Engineer: Which surface does this 92-residue minibinder cover? Its target is a DUF4347 domain-containing protein from Bacteroidota.

Target: MKTKSNQKKLMSSLLFFCMVFSISWAQTDEVVVIDSEYTQKSIVLEQLPQSTTVIEVGHSENPWKTVRHFLEDNTTVKTIHLFADTSNNALQLGGIAYDSERIDQEFELSMLEGVYQGTNIQLLVYDCNLGSNADGLALIKQISAMSYFNIATATNCTSVFDSNFSFDYKTMNQPISSSIFK

Starting binder: GEFIMEFIVELPSGSRLMVFMTERFLLIKVLTPDFEQDSVTIPAEDVDESIVEEAEKIIYALAKSKKASKPSEEDLEELKELLRIYVEYLKQ

Predicted complex (target, then binder):
């Protein structure tokens, strides 16, 4: 009776540990970063491909610091898919309204540059507002200049879930990935 | 990669000199008002006492690259003092 119970617990713990280790072990080249208060969060989570790695960012930590910590632990990541509410000139992320002035004071973006300079990380912004106007595009360029990320967004869309959604604006002259929904 | 110290000043040209001293790296950056930039990253393990004088040469090259003005002598001397503190911290 003792040997059966101990063997089952050992086998279950070993299988669970192996599965958890295999799932988290350096096999991801992309990550979804989603704001905890994103208005379409449940829709996004339902439509993501199976086994997609997702980070929710909330109010408890600076969102760019959370991204940096994840990238430090997951060195194979090349692509970040970002989902957050926006206006024409601001990104709502981690409880912070990031307009140009607030981005200008966000030194965690410089930490990202220092860690990942030359790694060609892509930040794909799933949004139809920022790319539709000059102030929004300037904000995207500003974030790119402070982080060294290759940032892309759409300039003419109504829904990020449309089959013809594409990233037709990018801050750097390097290739970018397609939508995670395709 | 936590911050230890940062040094940020506006140059007369309107560009910013930004220096981030961290446990993993030293980042020296010039950022223009229209969001163009040039920077140098030095791994912390490669930072020694020579950085106090070498940083001036790096800053002048970055400023020239971005057509920015030089920092004042007062600002540069303040940065050199911070760099001395940074070098001592890294020895621990």
């Amino acid at each position: 009776m003792k040997t059966k119970s101990n063997q089952k617990k050992l086998m279950s713990s070993l299988l669970f540990f192996c599965m958890v280790f295999s799932i988290s072990w350096a096999q991801t080249d992309e990550v979804v970063v989603i704001d905890s208060e994103y208005t379409q969060k449940s829709i996004v989570l339902e439509q993501l491909p199976q086994s997609t790695t997702v980070i929710e960012v909330g109010h408890s930590e600076n969102p760019w610091k959370t991204v940096r910590h994840f990238l430090e632990d997951n060195t194979t990541v090349k692509t970040i898919h970002l989902f957050a509410d926006t206006s024409n000139n601001a990104l709502q992320l981690g409880g912070i309204a990031y307009d140009s002035e607030r981005i200008d004071q966000e030194f965690e973006l410089s930490m990202l540059e220092g860690v990942y300079q030359g790694t060609n990380i892509q930040l794909l912004v799933y949004d139809c507002n920022l790319g539709s106007n000059a102030d929004g595009l300037a904000l995207i360029k500003q974030i790119s200049a402070m982080s060294y990320f290759n940032i892309a967004t759409a300039t003419n869309c109504t829904s990020v879930f449309d089959s013809n959604f594409s990233f037709d604006y990018k801050t750097m002259n390097q290739p970018i990935s397609s939508s995670i929904f395709k | 990669g936590e911050f230890i110290m940062e040094f940020i000043v506006e140059l007369p040209s309107g560009s910013r000199l930004m220096v981030f001293m961290t446990e993993r790296f030293l980042l020296i950056k010039v950022l223009t008002p229209d969001f163009e930039q040039d920077s140098v990253t030095i791994p912390a393990e490669d930072v020694d006492e020579s950085i106090v004088e070498e940083a001036e040469k790096i800053i002048y090259a970055l400023a020239k690259s971005k057509k920015a003005s030089k920092p004042s002598e007062e600002d540069l001397e303040e940065l050199k003092e911070l760099l001395r503190i940074y070098v001592e911290y890294l020895k621990q």

Analyst: A mostly helical face, where hydrophobic side chains lie among charged ones. The binder lays a beta sheet across it. Every structure and outcome here is predicted, not measured.

Engineer: What does the binder replacement S39Q do to the strength of the complex?

Analyst: It is predicted to weaken it greatly. S39, on strand 4, hydrogen-bonds to target E113 and Q117. The longer glutamine keeps the E113 bond and rests against that residue, but loses Q117, while binder L27 loses its packing with E113.

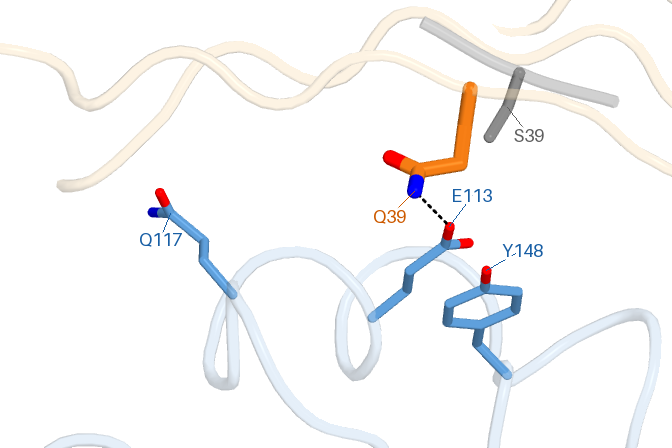
S39Q is shown with the old side chain gray, the new one orange, and target E113, Q117 and Y148 blue. In every panel, a dashed line is a polar contact in that particular model; the text follows the consensus of the predictions, so the two can differ.

Engineer: Is binding worse or better with R16M/F35V?

Analyst: Far worse, in the prediction. R16, on strand 2, forms a salt bridge with target D104, and F35, on strand 4, lies against target Q142. Methionine removes the charge and valine shortens the reach, but the variant has no reliable placement, and neither replacement can be singled out.

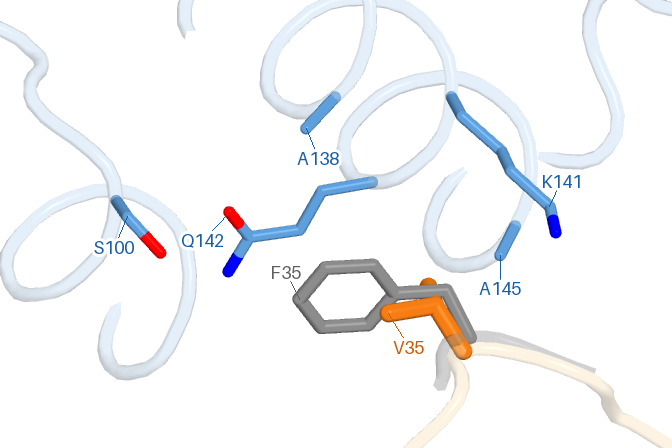
F35V is overlaid on the earlier design's pose, near target K141, Q142 and A145.

Engineer: What would you expect from S39Y?

Analyst: Expect much weaker binding, with no dependable model of the complex. Since glutamine also fared badly, the space beside target E113 and Q117 probably suits a small polar side chain.

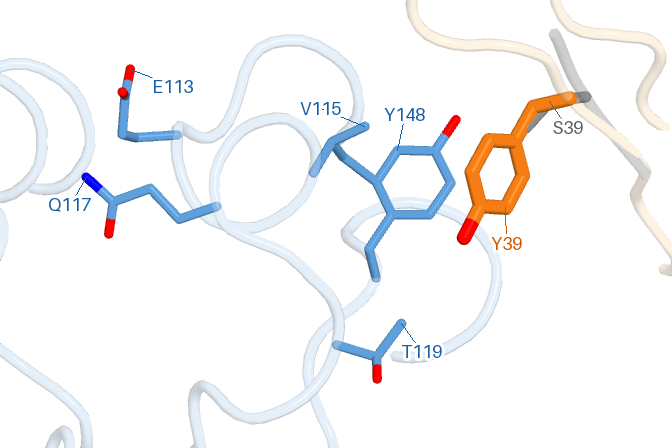
S39Y appears with target E113, Q117 and Y148.

Engineer: If the binder carried R16A/F35M, would binding get stronger?

Analyst: No, it is predicted to weaken sharply. Alanine cannot form the salt bridge to target D104, and methionine puts a flexible chain in place of the ring beside target Q142. The binder's position is too uncertain to tell which matters.

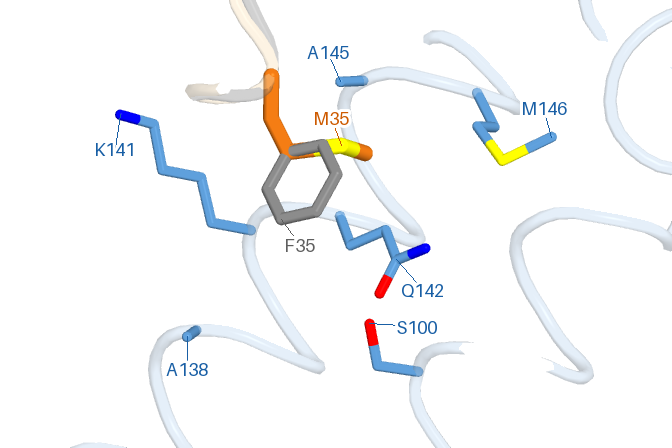
F35M is overlaid on the earlier design's pose, near target Q142, A145 and M146.

Engineer: Claim: L27Y/F35V binds better than the working design, still the starting sequence. Agree or disagree?

Analyst: Disagree; predicted binding is far worse. L27, on strand 3, sits against target E113, where tyrosine may be too bulky, and valine again removes the ring next to target Q142. No trustworthy arrangement emerges to check either idea.

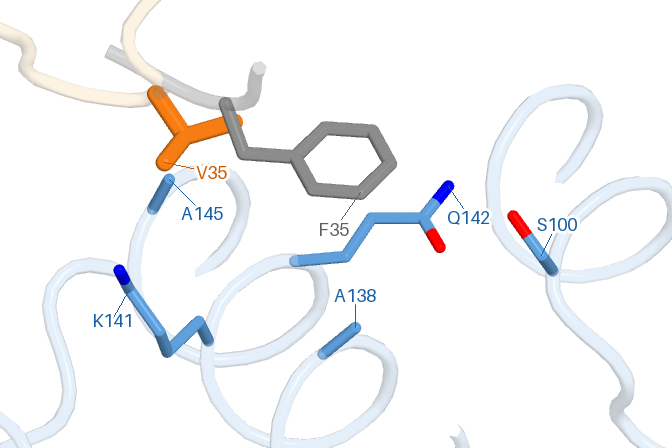
F35V appears with target A138, K141, Q142 and A145.

Engineer: Does F35I alone improve complementarity at the interface?

Analyst: No, computed binding worsens. Isoleucine keeps contact with target Q142 and adds A138 and K141, while binder K29 stops packing against target E113. The added contacts don't explain the decline; perhaps a side chain branched so near the backbone fits less well.

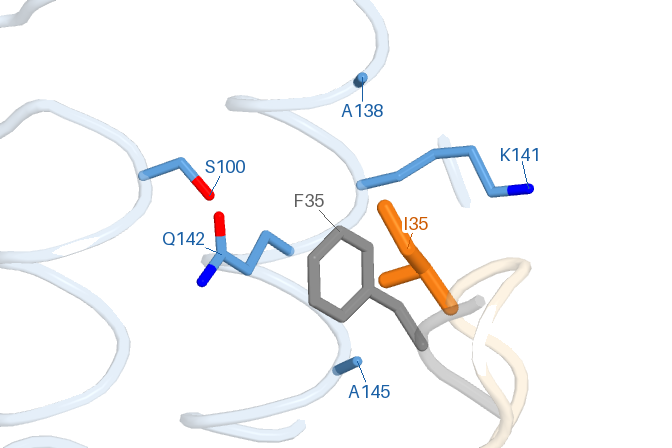
F35I appears with target A138, K141 and Q142.

Engineer: What does I8K/F25L do to the strength of the complex?

Analyst: Weakens it, by prediction. I8, on strand 1, has no consistent partner, whereas lysine hydrogen-bonds to the backbone of target D104. On strand 3, F25 covers target M111 and G114, but the smaller leucine reaches only G114. The salt bridge from binder E36 to target K141 also goes. These losses may outweigh the new bond.

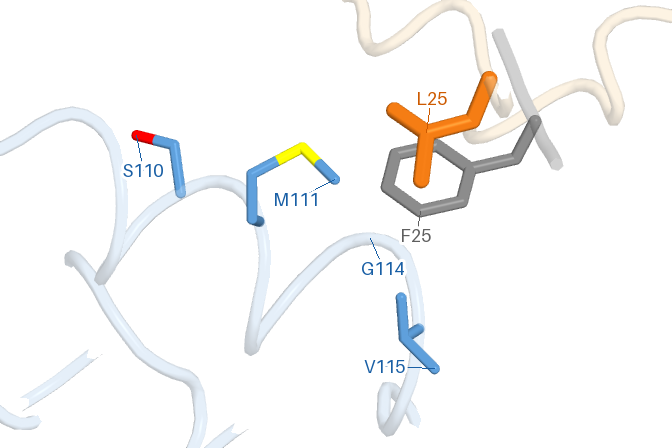
F25L appears with target M111, G114 and V115.

Engineer: Is binding worse or better with E2Q/L27T?

Analyst: Much worse, as modelled. E2, in a loop, only grazes target R68 and M111, and glutamine removes its charge. Threonine offers less hydrocarbon than L27 to lay against target E113. Without a credible bound structure, the cause stays open.

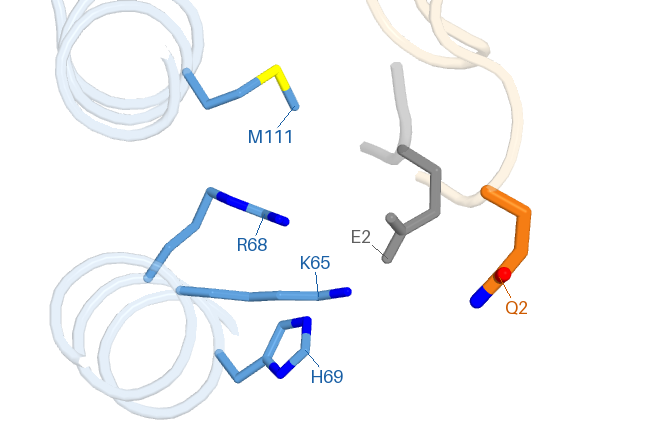
E2Q is overlaid on the earlier design's pose, near target R68, H69 and M111.

Engineer: What would you expect from I8S/F35G?

Analyst: Expect far weaker binding. Glycine removes the side chain that meets target Q142 and tends to loosen a strand. I8 has no regular target contact to lose, though serine could support the sheet less well. Both are inferences, since the variant cannot be placed reliably.

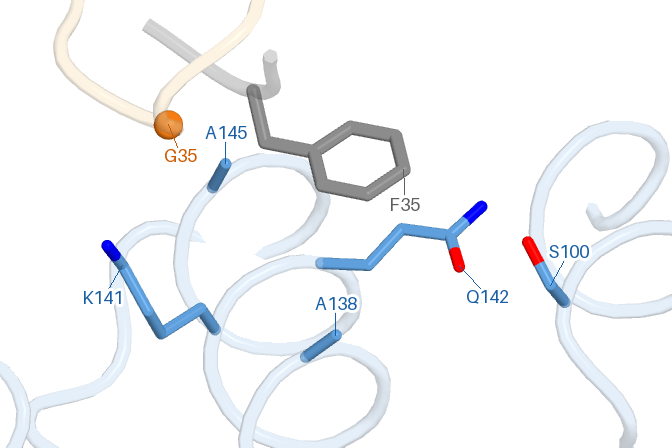
F35G appears with target K141, Q142 and A145.

Engineer: If the binder carried Q37S/K67G, would binding get stronger?

Analyst: Yes, it is predicted to, and this becomes the working design. Q37, on strand 4, only brushes target E113, A145 and Y148, while serine hydrogen-bonds to the A145 backbone. Binder loop position 67 makes no lasting contact either way.

The binder also shifts. Its I4 and F20 settle against target M111, and its R24 against target E72. It gives up K29's packing with target E113, D34's backbone bond to target K141 and S39's bond to target Q117. Better burial of M111 may help, but neither replacement can take sole credit.

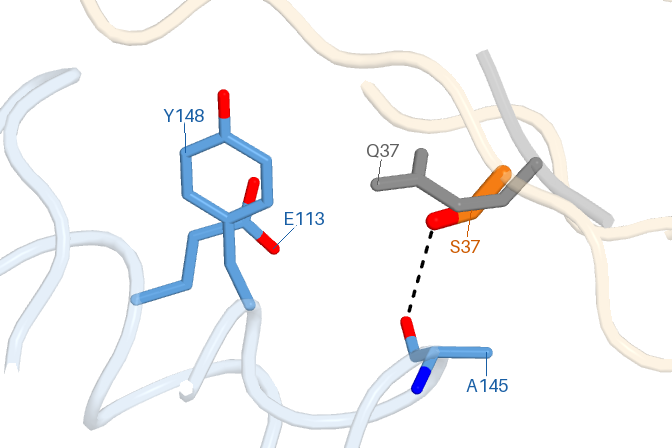
Q37S appears with target E113, A145 and Y148.

Engineer: Claim: adding R24Y/F35L makes a better binder. Agree or disagree?

Analyst: Disagree; it is predicted to bind worse. Loop residue R24 leans on target E72 and pairs with its charge, while tyrosine finds no stable partner. Leucine at 35 keeps target Q142 and adds K141. Binder K29 regains its packing with target E113, but S37 loses its bond to target A145. The missing salt bridge is a plausible cause, though not an isolated one.

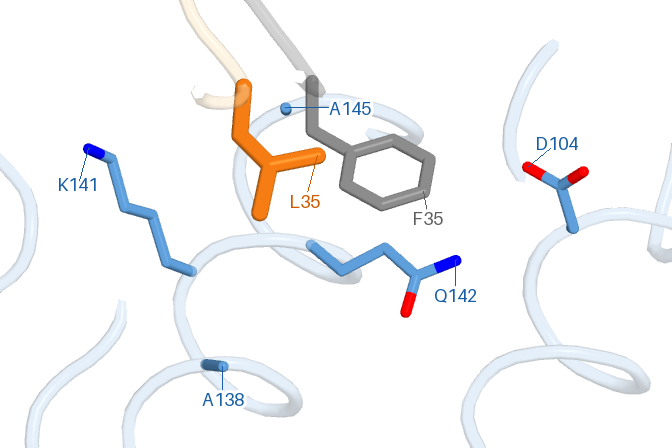
F35L appears with target K141, Q142 and A145.

Engineer: Does E2H/S37R improve complementarity?

Analyst: Yes, predicted binding improves, and both replacements carry forward. Arginine loses serine's backbone bond but forms a salt bridge with target E113 and stretches along A145 and Y148, using both its charged tip and its hydrocarbon stem. E2, which by now has a salt bridge to target R68 and a hydrogen bond to H69, becomes a histidine that merely skims H69.

Elsewhere, binder F25 moves from target M111 to V115, and binder L27 from target S110 to M111. Binder R16 gains a bond to the target's D104 backbone, and K29 loses one to the target's A145 backbone. The contacts point toward arginine, but the two replacements remain unseparated.

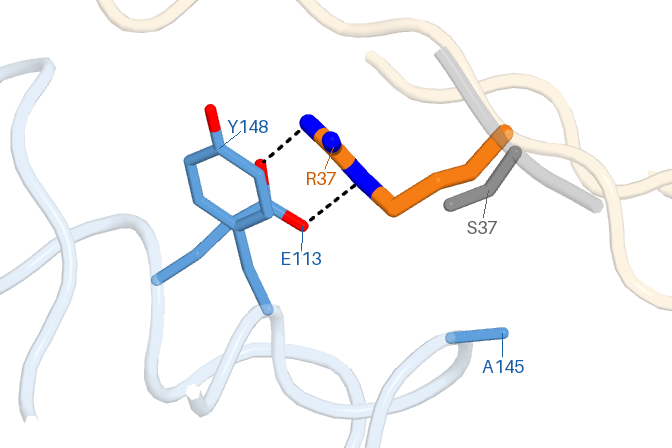
S37R appears with target E113, A145 and Y148.

Engineer: What does F35L by itself do to the strength of the complex?

Analyst: Strengthens it, in the prediction, so it joins the working design. Leucine keeps phenylalanine's contact with target Q142 and adds A145, while binder R37 gains a hydrogen bond to the A145 backbone. Leucine may fit better alongside that arginine. This casts suspicion on R24Y in the earlier pair, although positions 2 and 37 differed then.

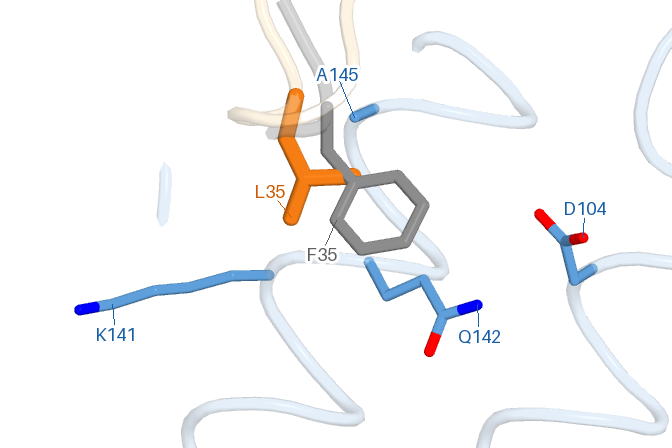
F35L appears with target D104, K141, Q142 and A145.

Engineer: Is binding worse or better with G1H/R37I?

Analyst: Far worse, as computed. Short, uncharged isoleucine hardly reaches target E113 and A145, giving up arginine's salt bridge, backbone bond and packing with A145 and Y148. Binder L35 loses target A145 too. Terminal G1 has only faint contact with target R68, H69 and E72, and histidine has none that persists. New packing of binder H2 with target H69, and binder T41 with target Q117, apparently cannot compensate. Losing arginine is the likelier cause.

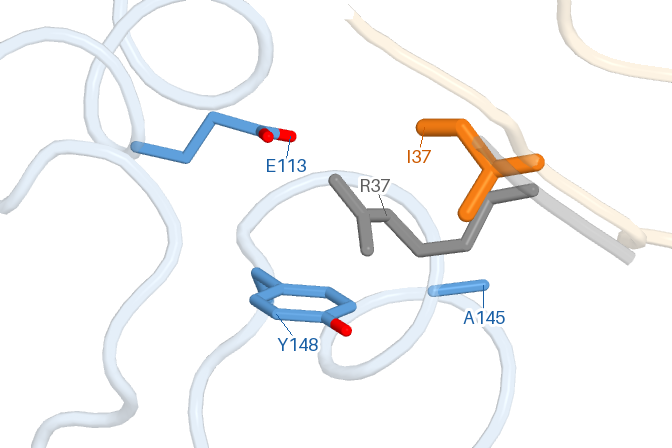
R37I appears with target E113, A145 and Y148.

Engineer: What would you expect from K29L/L35Y?

Analyst: Expect much weaker binding. K29, on strand 3, forms a salt bridge with target E113 and bonds to the backbone of target S110 and M146. Leucine can do neither and just grazes S110. Tyrosine at 35 keeps the packing with target Q142 and A145 and adds hydrogen bonds to D104 and Q142.

Binder M18, F25 and T41 gain packing with target F107, M111 and Q117 respectively, but binder L27 comes away from target M111 and E113. The lysine's lost polar network may be decisive, though tyrosine could contribute.

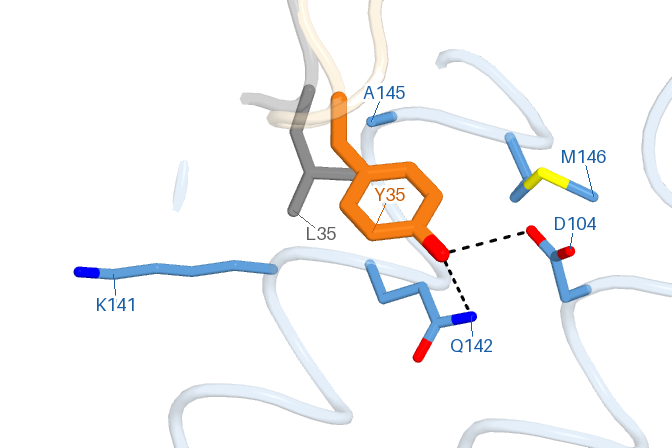
L35Y appears with target D104, Q142 and A145.

Engineer: Which design comes out best overall?

Analyst: The one carrying E2H/F35L/Q37R/K67G relative to the start. It is predicted to bind far better than the starting binder, and its interface is modelled with confidence.

Final binder: GHFIMEFIVELPSGSRLMVFMTERFLLIKVLTPDLERDSVTIPAEDVDESIVEEAEKIIYALAKSKGASKPSEEDLEELKELLRIYVEYLKQ

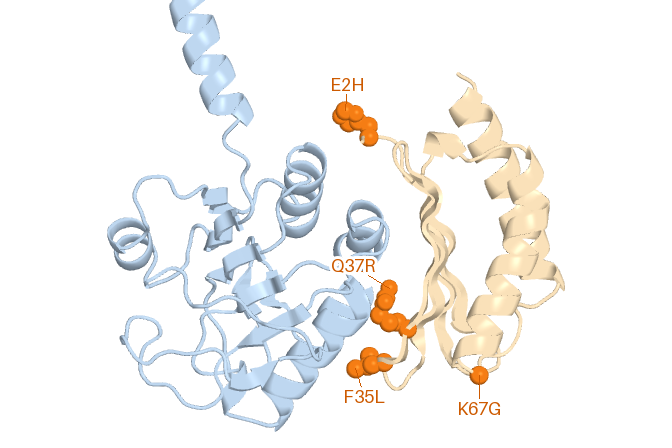
The whole final complex shows the target in pale blue, the binder in pale orange, and side chains that differ from the start as orange spheres.

Engineer: What does this target want from a binder?

Analyst: The predictions favor long, positively charged side chains facing its acidic residues: binder K29 and R37 at target E113, binder R16 at target D104, and binder R24 beside target E72. The first three also hydrogen-bond to the target's backbone. Hydrophobic binder residues I4, I8, F20, F25 and L27 cover the patch around target F107, M111, G114 and V115. On strand 4, the predictions favor a small serine at 39 and, with R37 present, leucine at 35 against target Q142 and A145.

They disfavor glutamine or tyrosine at 39 and isoleucine at 35, each seen alone. Variants that remove those positive charges, or replace F25 or L27, also have weaker predicted binding, but that evidence comes from paired replacements and is less certain for any one position.